Biochemist: The target is a bacterial pyridoxal phosphate homeostasis protein: MIEQNYNHIQKLICTAKTQYNRENENISLLAVSKKQPLTAIKEAYNLGQLDFGENFVQEGVEKIKELNNKNINWHFIGHIQSNKTRLISENFDWVHTVDRIKIAERLSKQRPEHANNLNICIQINVDDEKTKSGIDIKNVFDLCYVIDELPNLNLRGLMCLPMTRSDHEQQRQPFKVLKKLYEHLNKERFHLDTLSMGMTNDFSAAIQEGSTIIRIGTALFGPRDKS

The starting design is a 90-residue minibinder: MTEEEREKRMNEILSLVKELFKEKGYDTDDDDLDESQVYSNFVEYLEEKGIDLDELLEGYDEDDLESMFLYYSYYGDDPDYKKELEKTLR

Here is the predicted structure of the unmutated complex.
């Protein structure tokens, strides 16, 4: 099941890349492994999957330590609790959900000297007053400047998690907002290379608008065993 | 505060989280669940009910509330995770 799903998802990504003239670009699949057993993660890894995303710090850290596989890039994509930033900073390679200065400062301070810099995406609120997750666009430059000056961090890009939309053109709208912000930041002084946007139901629209990381969960791993 | 009193308070808080999930129709198995958004909605829900946060959190703090919420949003009613949550809250 995982092998068939993995091959199918890669084919869909490839098709979208061709459709939108992005064939020569790398677009990474992030396997969202929350609630998945180690055996499922190992199966995906043996198929060539290197990037895994975890939403819950304790489970993620347990998986990272038990697998102890240096070829895996671990992404934290969940809610950051300020009292758990040490666990995140010590164990993950990427954090997609930074949305305030205090969190960035803690992650920087708590990153071990022997580890590579922690890769950071800033989560952007693209739904205005309708949702409360992510930083407001008007405050993004200040957060970018702070992160750029902090040691042990690499500011890589932006992330969004928009409200569900079913129409392709409506799906594009929040991704256009993120793309515009990304281009503006790079025009100013930053060197972002990452747009973490697009999930199972909207990744084609995300690819059209320049996504570099697509986040896929149960479409890859199959239905979770409930018995 | 005794361990029994702390557990009773924790169960009261988890019951409120469960009420929110039921009222809003959230699904702990949803790949696309935005935990930060849902937590913000929970805080707003408590305010709308007129719940005094200082009284609710007697024996706990706001970091504990956040942890209780995230454990439920991830595990639901699985009793094995309550034991692990209790260790985290100490």
């Amino acid at each position: 099941m995982i092998e068939q799903n993995y091959n199918h998802i890669q084919k869909l990504i490839c098709t979208a890349k061709t459709q939108y003239n992005r064939e020569n670009e790398n677009i990474s699949l992030l396997a969202v492994s929350k609630k998945q057993p180690l055996t499922a993660i190992k199966e995906a890894y043996n198929l060539g999957q290197l990037d895994f995303g975890e939403n819950f710090v304790q489970e993620g850290v347990e998986k990272i330590k038990e697998l102890n596989n240096k070829n895996i890039n671990w992404h934290f994509i969940g809610h950051i609790q300020s009292n758990k930033t040490r666990l995140i900073s010590e164990n993950f390679d990427w954090v997609h959900t930074v949305d305030r200065i205090k969190i960035a400062e803690r992650l920087s301070k708590q990153r071990p000297e022997h580890a590579n810099n922690l890769n950071i995406c800033i989560q952007i609120n693209v739904d205005d007053e309708k949702t409360k997750s992510g930083i407001d666009i008007k405050n993004v430059f200040d957060l970018c400047y702070v992160i750029d000056e902090l040691p042990n961090l690499n500011l890589r890009g932006l992330m969004c998690l928009p409200m569900t939309r079913s129409d392709h053109e409506q799906q594009r709208q929040p991704f256009k907002v993120l793309k515009k912000l990304y281009e503006h930041l790079n025009k100013e002084r930053f060197h972002l290379d990452t747009l973490s946007m697009g999930m199972t139901n909207d990744f084609s629209a995300a690819i059209q608008e320049g996504s570099t990381i697509i986040r896929i969960g149960t479409a890859l791993f199959g239905p979770r065993d409930k018995s | 505060m005794t361990e029994e009193e702390r557990e009773k308070r924790m169960n009261e808080i988890l019951s409120l989280v469960k009420e929110l999930f039921k009222e809003k129709g959230y699904d702990t198995d949803d790949d696309d669940l935005d935990e930060s958004q849902v937590y913000s909605n929970f805080v707003e829900y408590l305010e709308e009910k007129g719940i005094d946060l200082d009284e609710l959190l007697e024996g706990y703090d706001e970091d504990d509330l956040e942890s209780m919420f995230l454990y439920y949003s991830y595990y639901g009613d699985d009793p094995d995770y309550k034991k692990e949550l209790e260790k985290t809250l100490r």

Where do they meet?

Structural biologist: Mostly on the target's loops. An acidic binder loop lies against target Lys34, Lys35, Thr218, Arg224 and Lys226. Binder helix 2 meets target His79 and the stretch from Thr131 to Ser133, while helix 4 covers target Phe56 and Gln81. All structures and binding effects here are computed predictions, not experimental measurements.

Biochemist: What does the replacement D31N do?

Structural biologist: Binder Asp31, in the loop, rests on target Gly217 and Thr218, hydrogen-bonds to the Thr218 side chain and backbone, and forms a salt bridge with Arg224. Predicted affinity is far lower for the mutant, which cannot be placed reliably. Asparagine is similar in shape but neutral, so the charge probably matters.

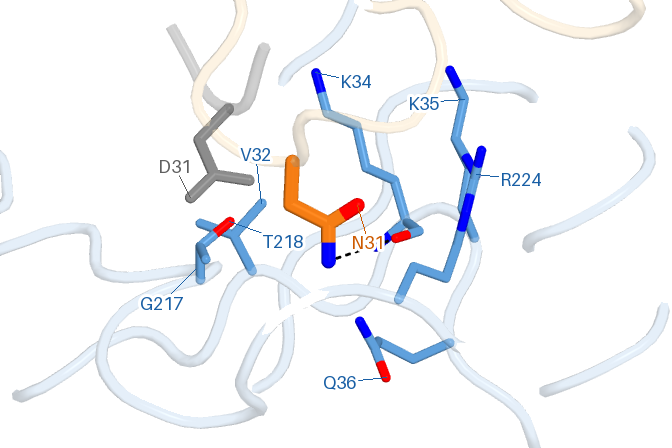
D31N near target Gly217, Thr218 and Arg224, with the old side chain gray, the new one orange and target residues blue. In every panel, a dashed line is a polar contact in that particular model; a bond that most other predictions lack is treated as absent in the text.

Biochemist: And Y74E, in helix 4?

Structural biologist: Binder Tyr74 lies against target Lys34, Lys35, Phe56 and Glu59, with hydrogen bonds to Lys35 and Glu59. Computed binding goes down sharply, and no dependable complex emerges. Glutamate likely gives up the ring's packing while putting a negative charge beside target Glu59.

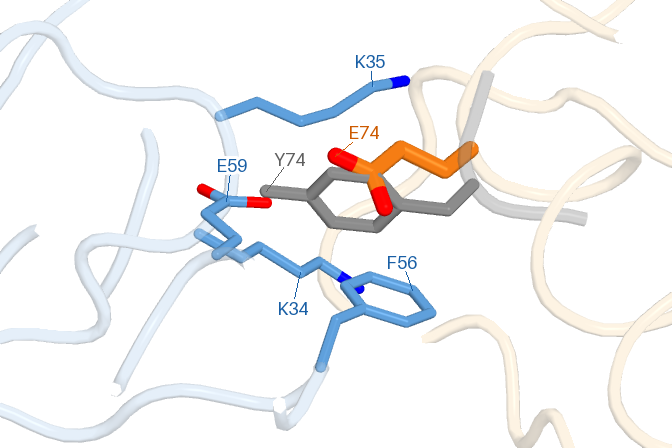
Y74E with target Lys34, Lys35, Phe56 and Glu59.

Biochemist: What about T28D?

Structural biologist: Thr28, in the binder loop, hydrogen-bonds through its backbone to target Lys35. The mutant comes out behind in the prediction. Asp28 keeps that bond and adds a salt bridge to the same lysine, but elsewhere binder Gln37, Ser40 and Glu44 lose contacts with target Lys132, which pairs with binder Asp34 instead. That rearrangement may outweigh the local gain.

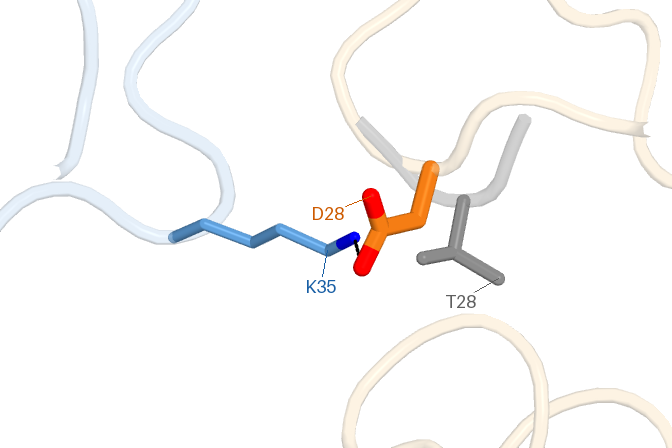
T28D beside target Lys35.

Biochemist: And T28W?

Structural biologist: It replaces the same threonine, with its backbone bond to target Lys35, and is predicted to be harmful. Tryptophan only grazes the lysine, and helix 2 loses the same contacts with target Lys132. Two such different replacements behaving alike suggest that threonine helps set the loop's shape.

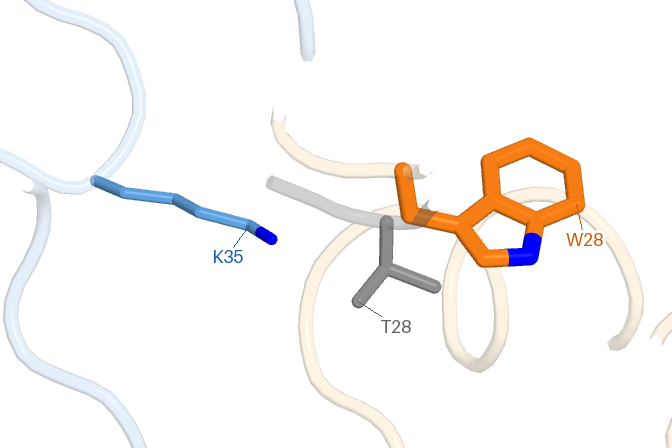
T28W beside target Lys35.

Biochemist: How does E84K with E86K fare?

Structural biologist: Binder Glu84 and Glu86, in helix 5, have no lasting contact with the target. Predicted affinity is lower. Neither lysine finds a steady partner, and among several shifts elsewhere, binder Tyr74 loses hydrogen bonds to target Glu59 and the Lys35 backbone. Direct contacts do not explain this result.

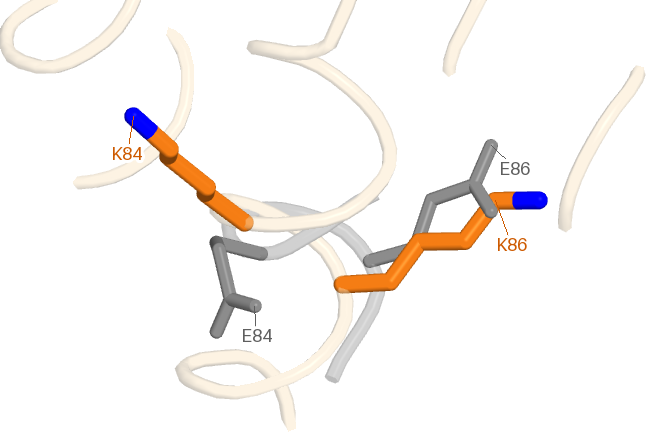
E84K and E86K, with no target residue near enough to draw.

Biochemist: What about D63Q with E66D?

Structural biologist: In helix 4, binder Asp63 touches target Asn83, while binder Glu66 lies against target His79 and Gln81 and hydrogen-bonds to the histidine. This mutant falls far behind in the prediction, with no trustworthy placement. The shorter aspartate might not reach His79, though either replacement could be responsible.

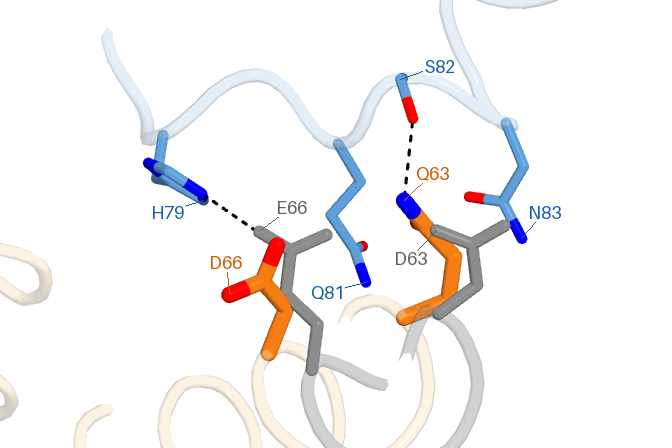
D63Q and E66D with target His79, Gln81 and Asn83.

Biochemist: And S40I?

Structural biologist: Binder Ser40, in helix 2, sits against target Lys132. Computed binding goes up, so this mutant becomes the parent sequence. Isoleucine touches both Lys132 and Ser133, and its larger, nonpolar side chain probably covers this target loop more fully.

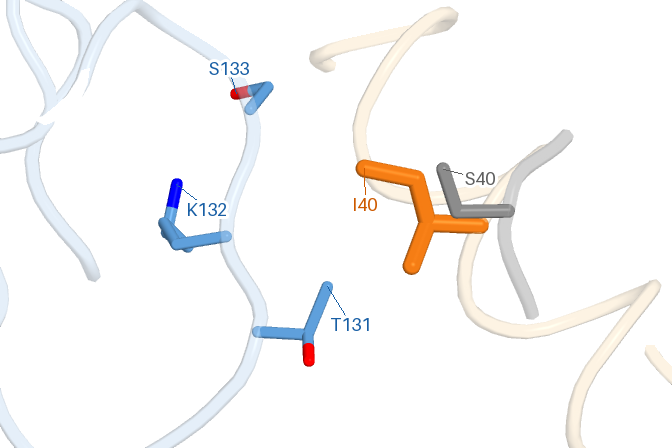
S40I with target Thr131, Lys132 and Ser133.

Biochemist: What does S36R do to that parent sequence?

Structural biologist: Binder Ser36, also in helix 2, nestles against target His79 and hydrogen-bonds to it. Predicted affinity is much lower, and the binder's position becomes uncertain. Arginine is probably too long for the space, and it brings positive charge near target Lys132.

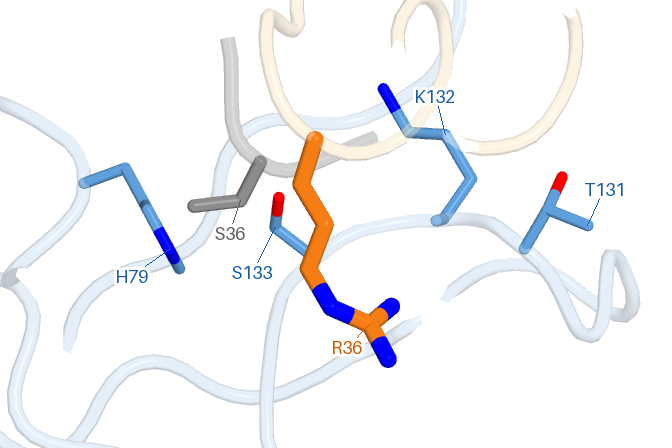
S36R with target His79, Thr131, Lys132 and Ser133.

Biochemist: How about D29N with D34F?

Structural biologist: Both are in the binder loop. Asp29 forms salt bridges with target Lys35 and Lys226 and a backbone hydrogen bond to Arg224. Binder Asp34 hydrogen-bonds to target Ser133 and touches Leu161. The pair is predicted to be very harmful, leaving no reliable complex. Removing two negative charges from a basic site is a plausible cause, as is the ring's bulk.

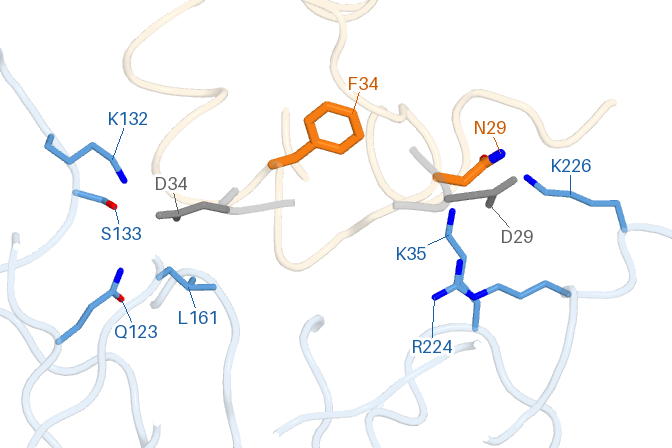
D29N and D34F, laid onto the earlier design's pose, with target Lys35, Ser133, Leu161, Arg224 and Lys226.

Biochemist: And D34Y with S36T?

Structural biologist: These replace binder Asp34, which meets target Ser133 and Leu161, and binder Ser36, the partner of target His79. Computed binding goes far down, without a credible bound arrangement. Both new side chains are bulkier and may crowd the site, but their effects cannot be separated.

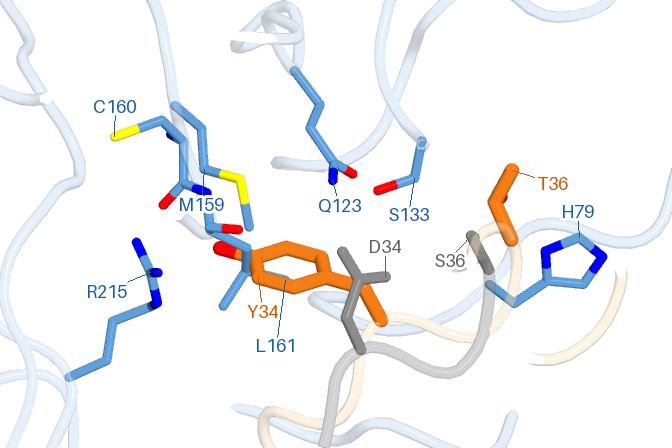
D34Y and S36T, laid onto the earlier design's pose, with target His79, Ser133 and Leu161.

Biochemist: What happens with S36G?

Structural biologist: This removes the serine side chain that bonds to target His79. Predicted affinity is lower, though less drastically than with arginine. Glycine just brushes target His79 and Ser133. Binder Glu44 and Tyr71 gain contacts, while binder Asp29 loses its bridge to target Lys226. Being small appears insufficient here without serine's hydroxyl.

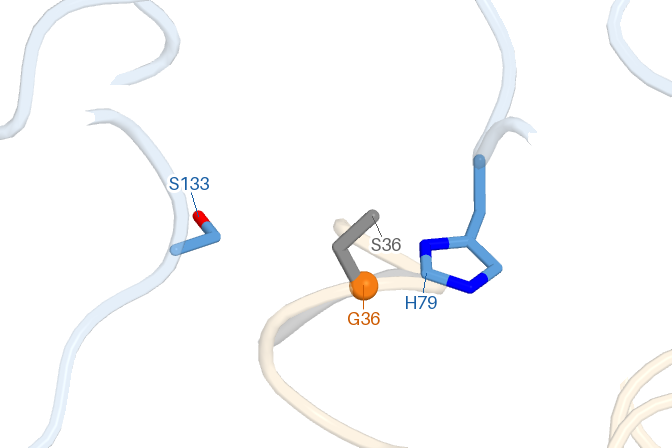
S36G with target His79 and Ser133.

Biochemist: And D30L?

Structural biologist: Asp30, in the binder loop, makes a backbone hydrogen bond to target Lys34. The mutant comes out far behind in the prediction and has no settled position. A backbone contact alone does not explain that. Aspartate may support the loop's conformation or its attraction to the basic surface.

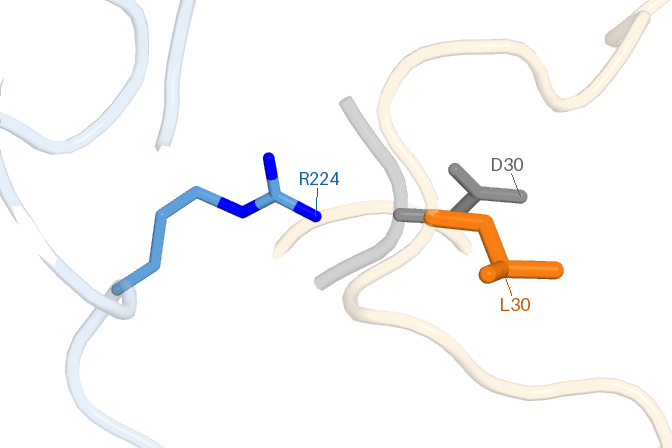
D30L near target Arg224.

Biochemist: What about E66S with L70M?

Structural biologist: Binder Glu66 and Leu70, in helix 4, both rest on target His79 and Gln81, with the glutamate hydrogen-bonded to His79. Predicted affinity is far lower, and the complex is too uncertain to read contacts from. Serine may be too short for that bond, or flexible methionine may fit less snugly than leucine.

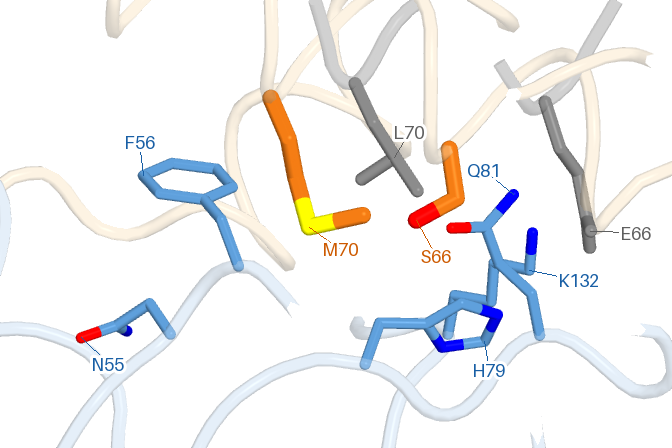
E66S and L70M with target Phe56, His79 and Gln81.

Biochemist: And S36P?

Structural biologist: Again this replaces the serine bonded to target His79. Computed binding drops steeply, with no convincing placement. Proline lacks both the hydroxyl and a backbone amide hydrogen, and its ring may distort this part of helix 2.

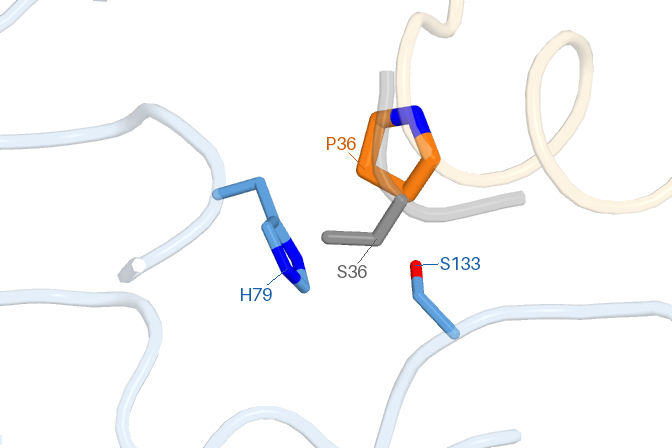
S36P with target His79 and Ser133.

Biochemist: How does Q37S with N41R fare?

Structural biologist: In helix 2 of the parent sequence, Gln37 hydrogen-bonds to the backbone of target Ser133, and Asn41 has no regular target partner. The mutant comes out ahead in the prediction, so both replacements join S40I in the parent sequence. Binder Ser37 keeps that bond, adds one to the Ser133 side chain and touches target Lys132. Binder Arg41 lies against target Thr131 and hydrogen-bonds to it. Elsewhere, binder Tyr71 gains a bond to target Gln58, and binder Ile40 leaves Ser133. Either replacement could be improving the fit to this polar loop.

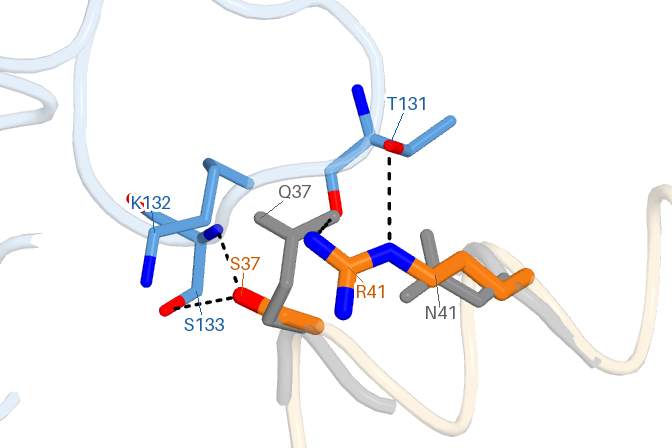
Q37S and N41R with target Thr131, Lys132 and Ser133.

Biochemist: And D29E with Y75V?

Structural biologist: Binder Asp29 now has a salt bridge to target Lys35 and a backbone bond to Arg224, while binder Tyr75, in helix 4, leans on target Phe56. The pair is predicted to be harmful. Glu29 keeps both interactions and adds a bridge to Arg224, but Val75 loses touch with the target, and binder Tyr71 and Tyr74 lose hydrogen bonds. The missing aromatic packing may cost more than the new bridge returns.

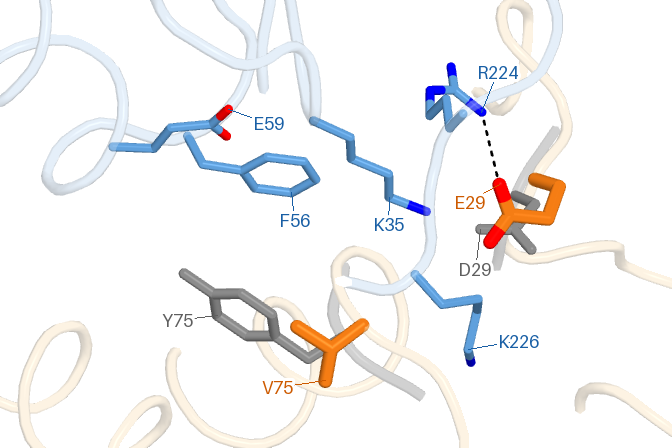
D29E and Y75V with target Lys35, Phe56, Glu59 and Arg224.

Biochemist: What about I40V with E84Y?

Structural biologist: Binder Ile40 now touches target Thr131, and binder Glu84 sits near the like-charged target Glu62. Predicted affinity is higher, and both replacements are kept. Val40 still touches Thr131, while Tyr84 settles against target Phe56, Gln58, Glu59 and Glu62 and hydrogen-bonds to Glu62. Binder Leu70 and Tyr74 gain contacts as Thr28, Ser37 and Tyr71 lose some. Trading repulsion for aromatic packing is a likely explanation, although neither replacement appears alone.

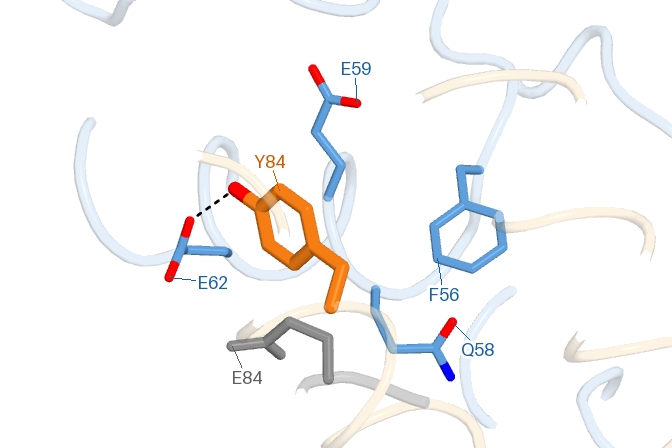
E84Y with target Phe56, Gln58, Glu59 and Glu62.

Biochemist: Which design is best overall?

Structural biologist: That mutant, carrying Q37S, S40V, N41R and E84Y relative to the start. Its predicted affinity is far higher than the starting design's, and its interface is modelled with confidence. Its sequence is: MTEEEREKRMNEILSLVKELFKEKGYDTDDDDLDESSVYVRFVEYLEEKGIDLDELLEGYDEDDLESMFLYYSYYGDDPDYKKYLEKTLR

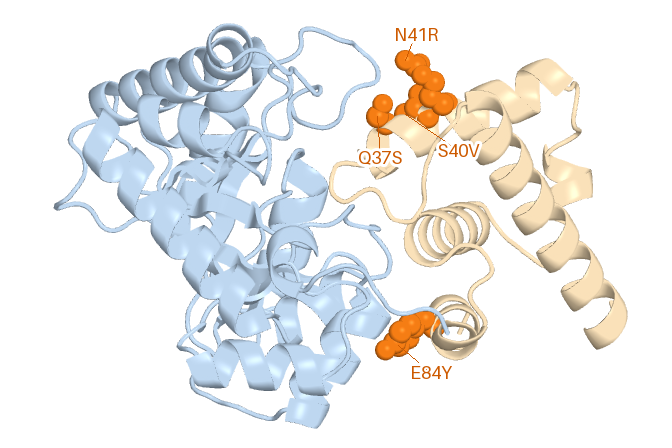
The whole final complex, with the target pale blue, the binder pale orange and side chains that differ from the start as orange spheres.

Biochemist: So what does this target want from a binder?

Structural biologist: The predictions favor an acidic loop against the target's basic surface, with aspartate at binder positions 30 and 31 and, on evidence from paired replacements, 29 and 34. At target His79 they favor the small, hydrogen-bonding binder Ser36, probably supported by Glu66 and Leu70. Along target Thr131 to Ser133, they favor a branched nonpolar side chain at binder position 40, plus Ser37 and Arg41 as a pair, though the arginine's contact does not persist in the final complex. Around target Phe56, they favor tyrosine at binder position 74 and probably at 75 and 84.

They argue against neutralizing the loop's aspartates, putting arginine, proline or glycine at 36, or removing the aromatic rings near target Phe56. Binder Thr28 is preferred over aspartate or tryptophan, and an extra salt bridge does not assure higher predicted affinity when other contacts give way.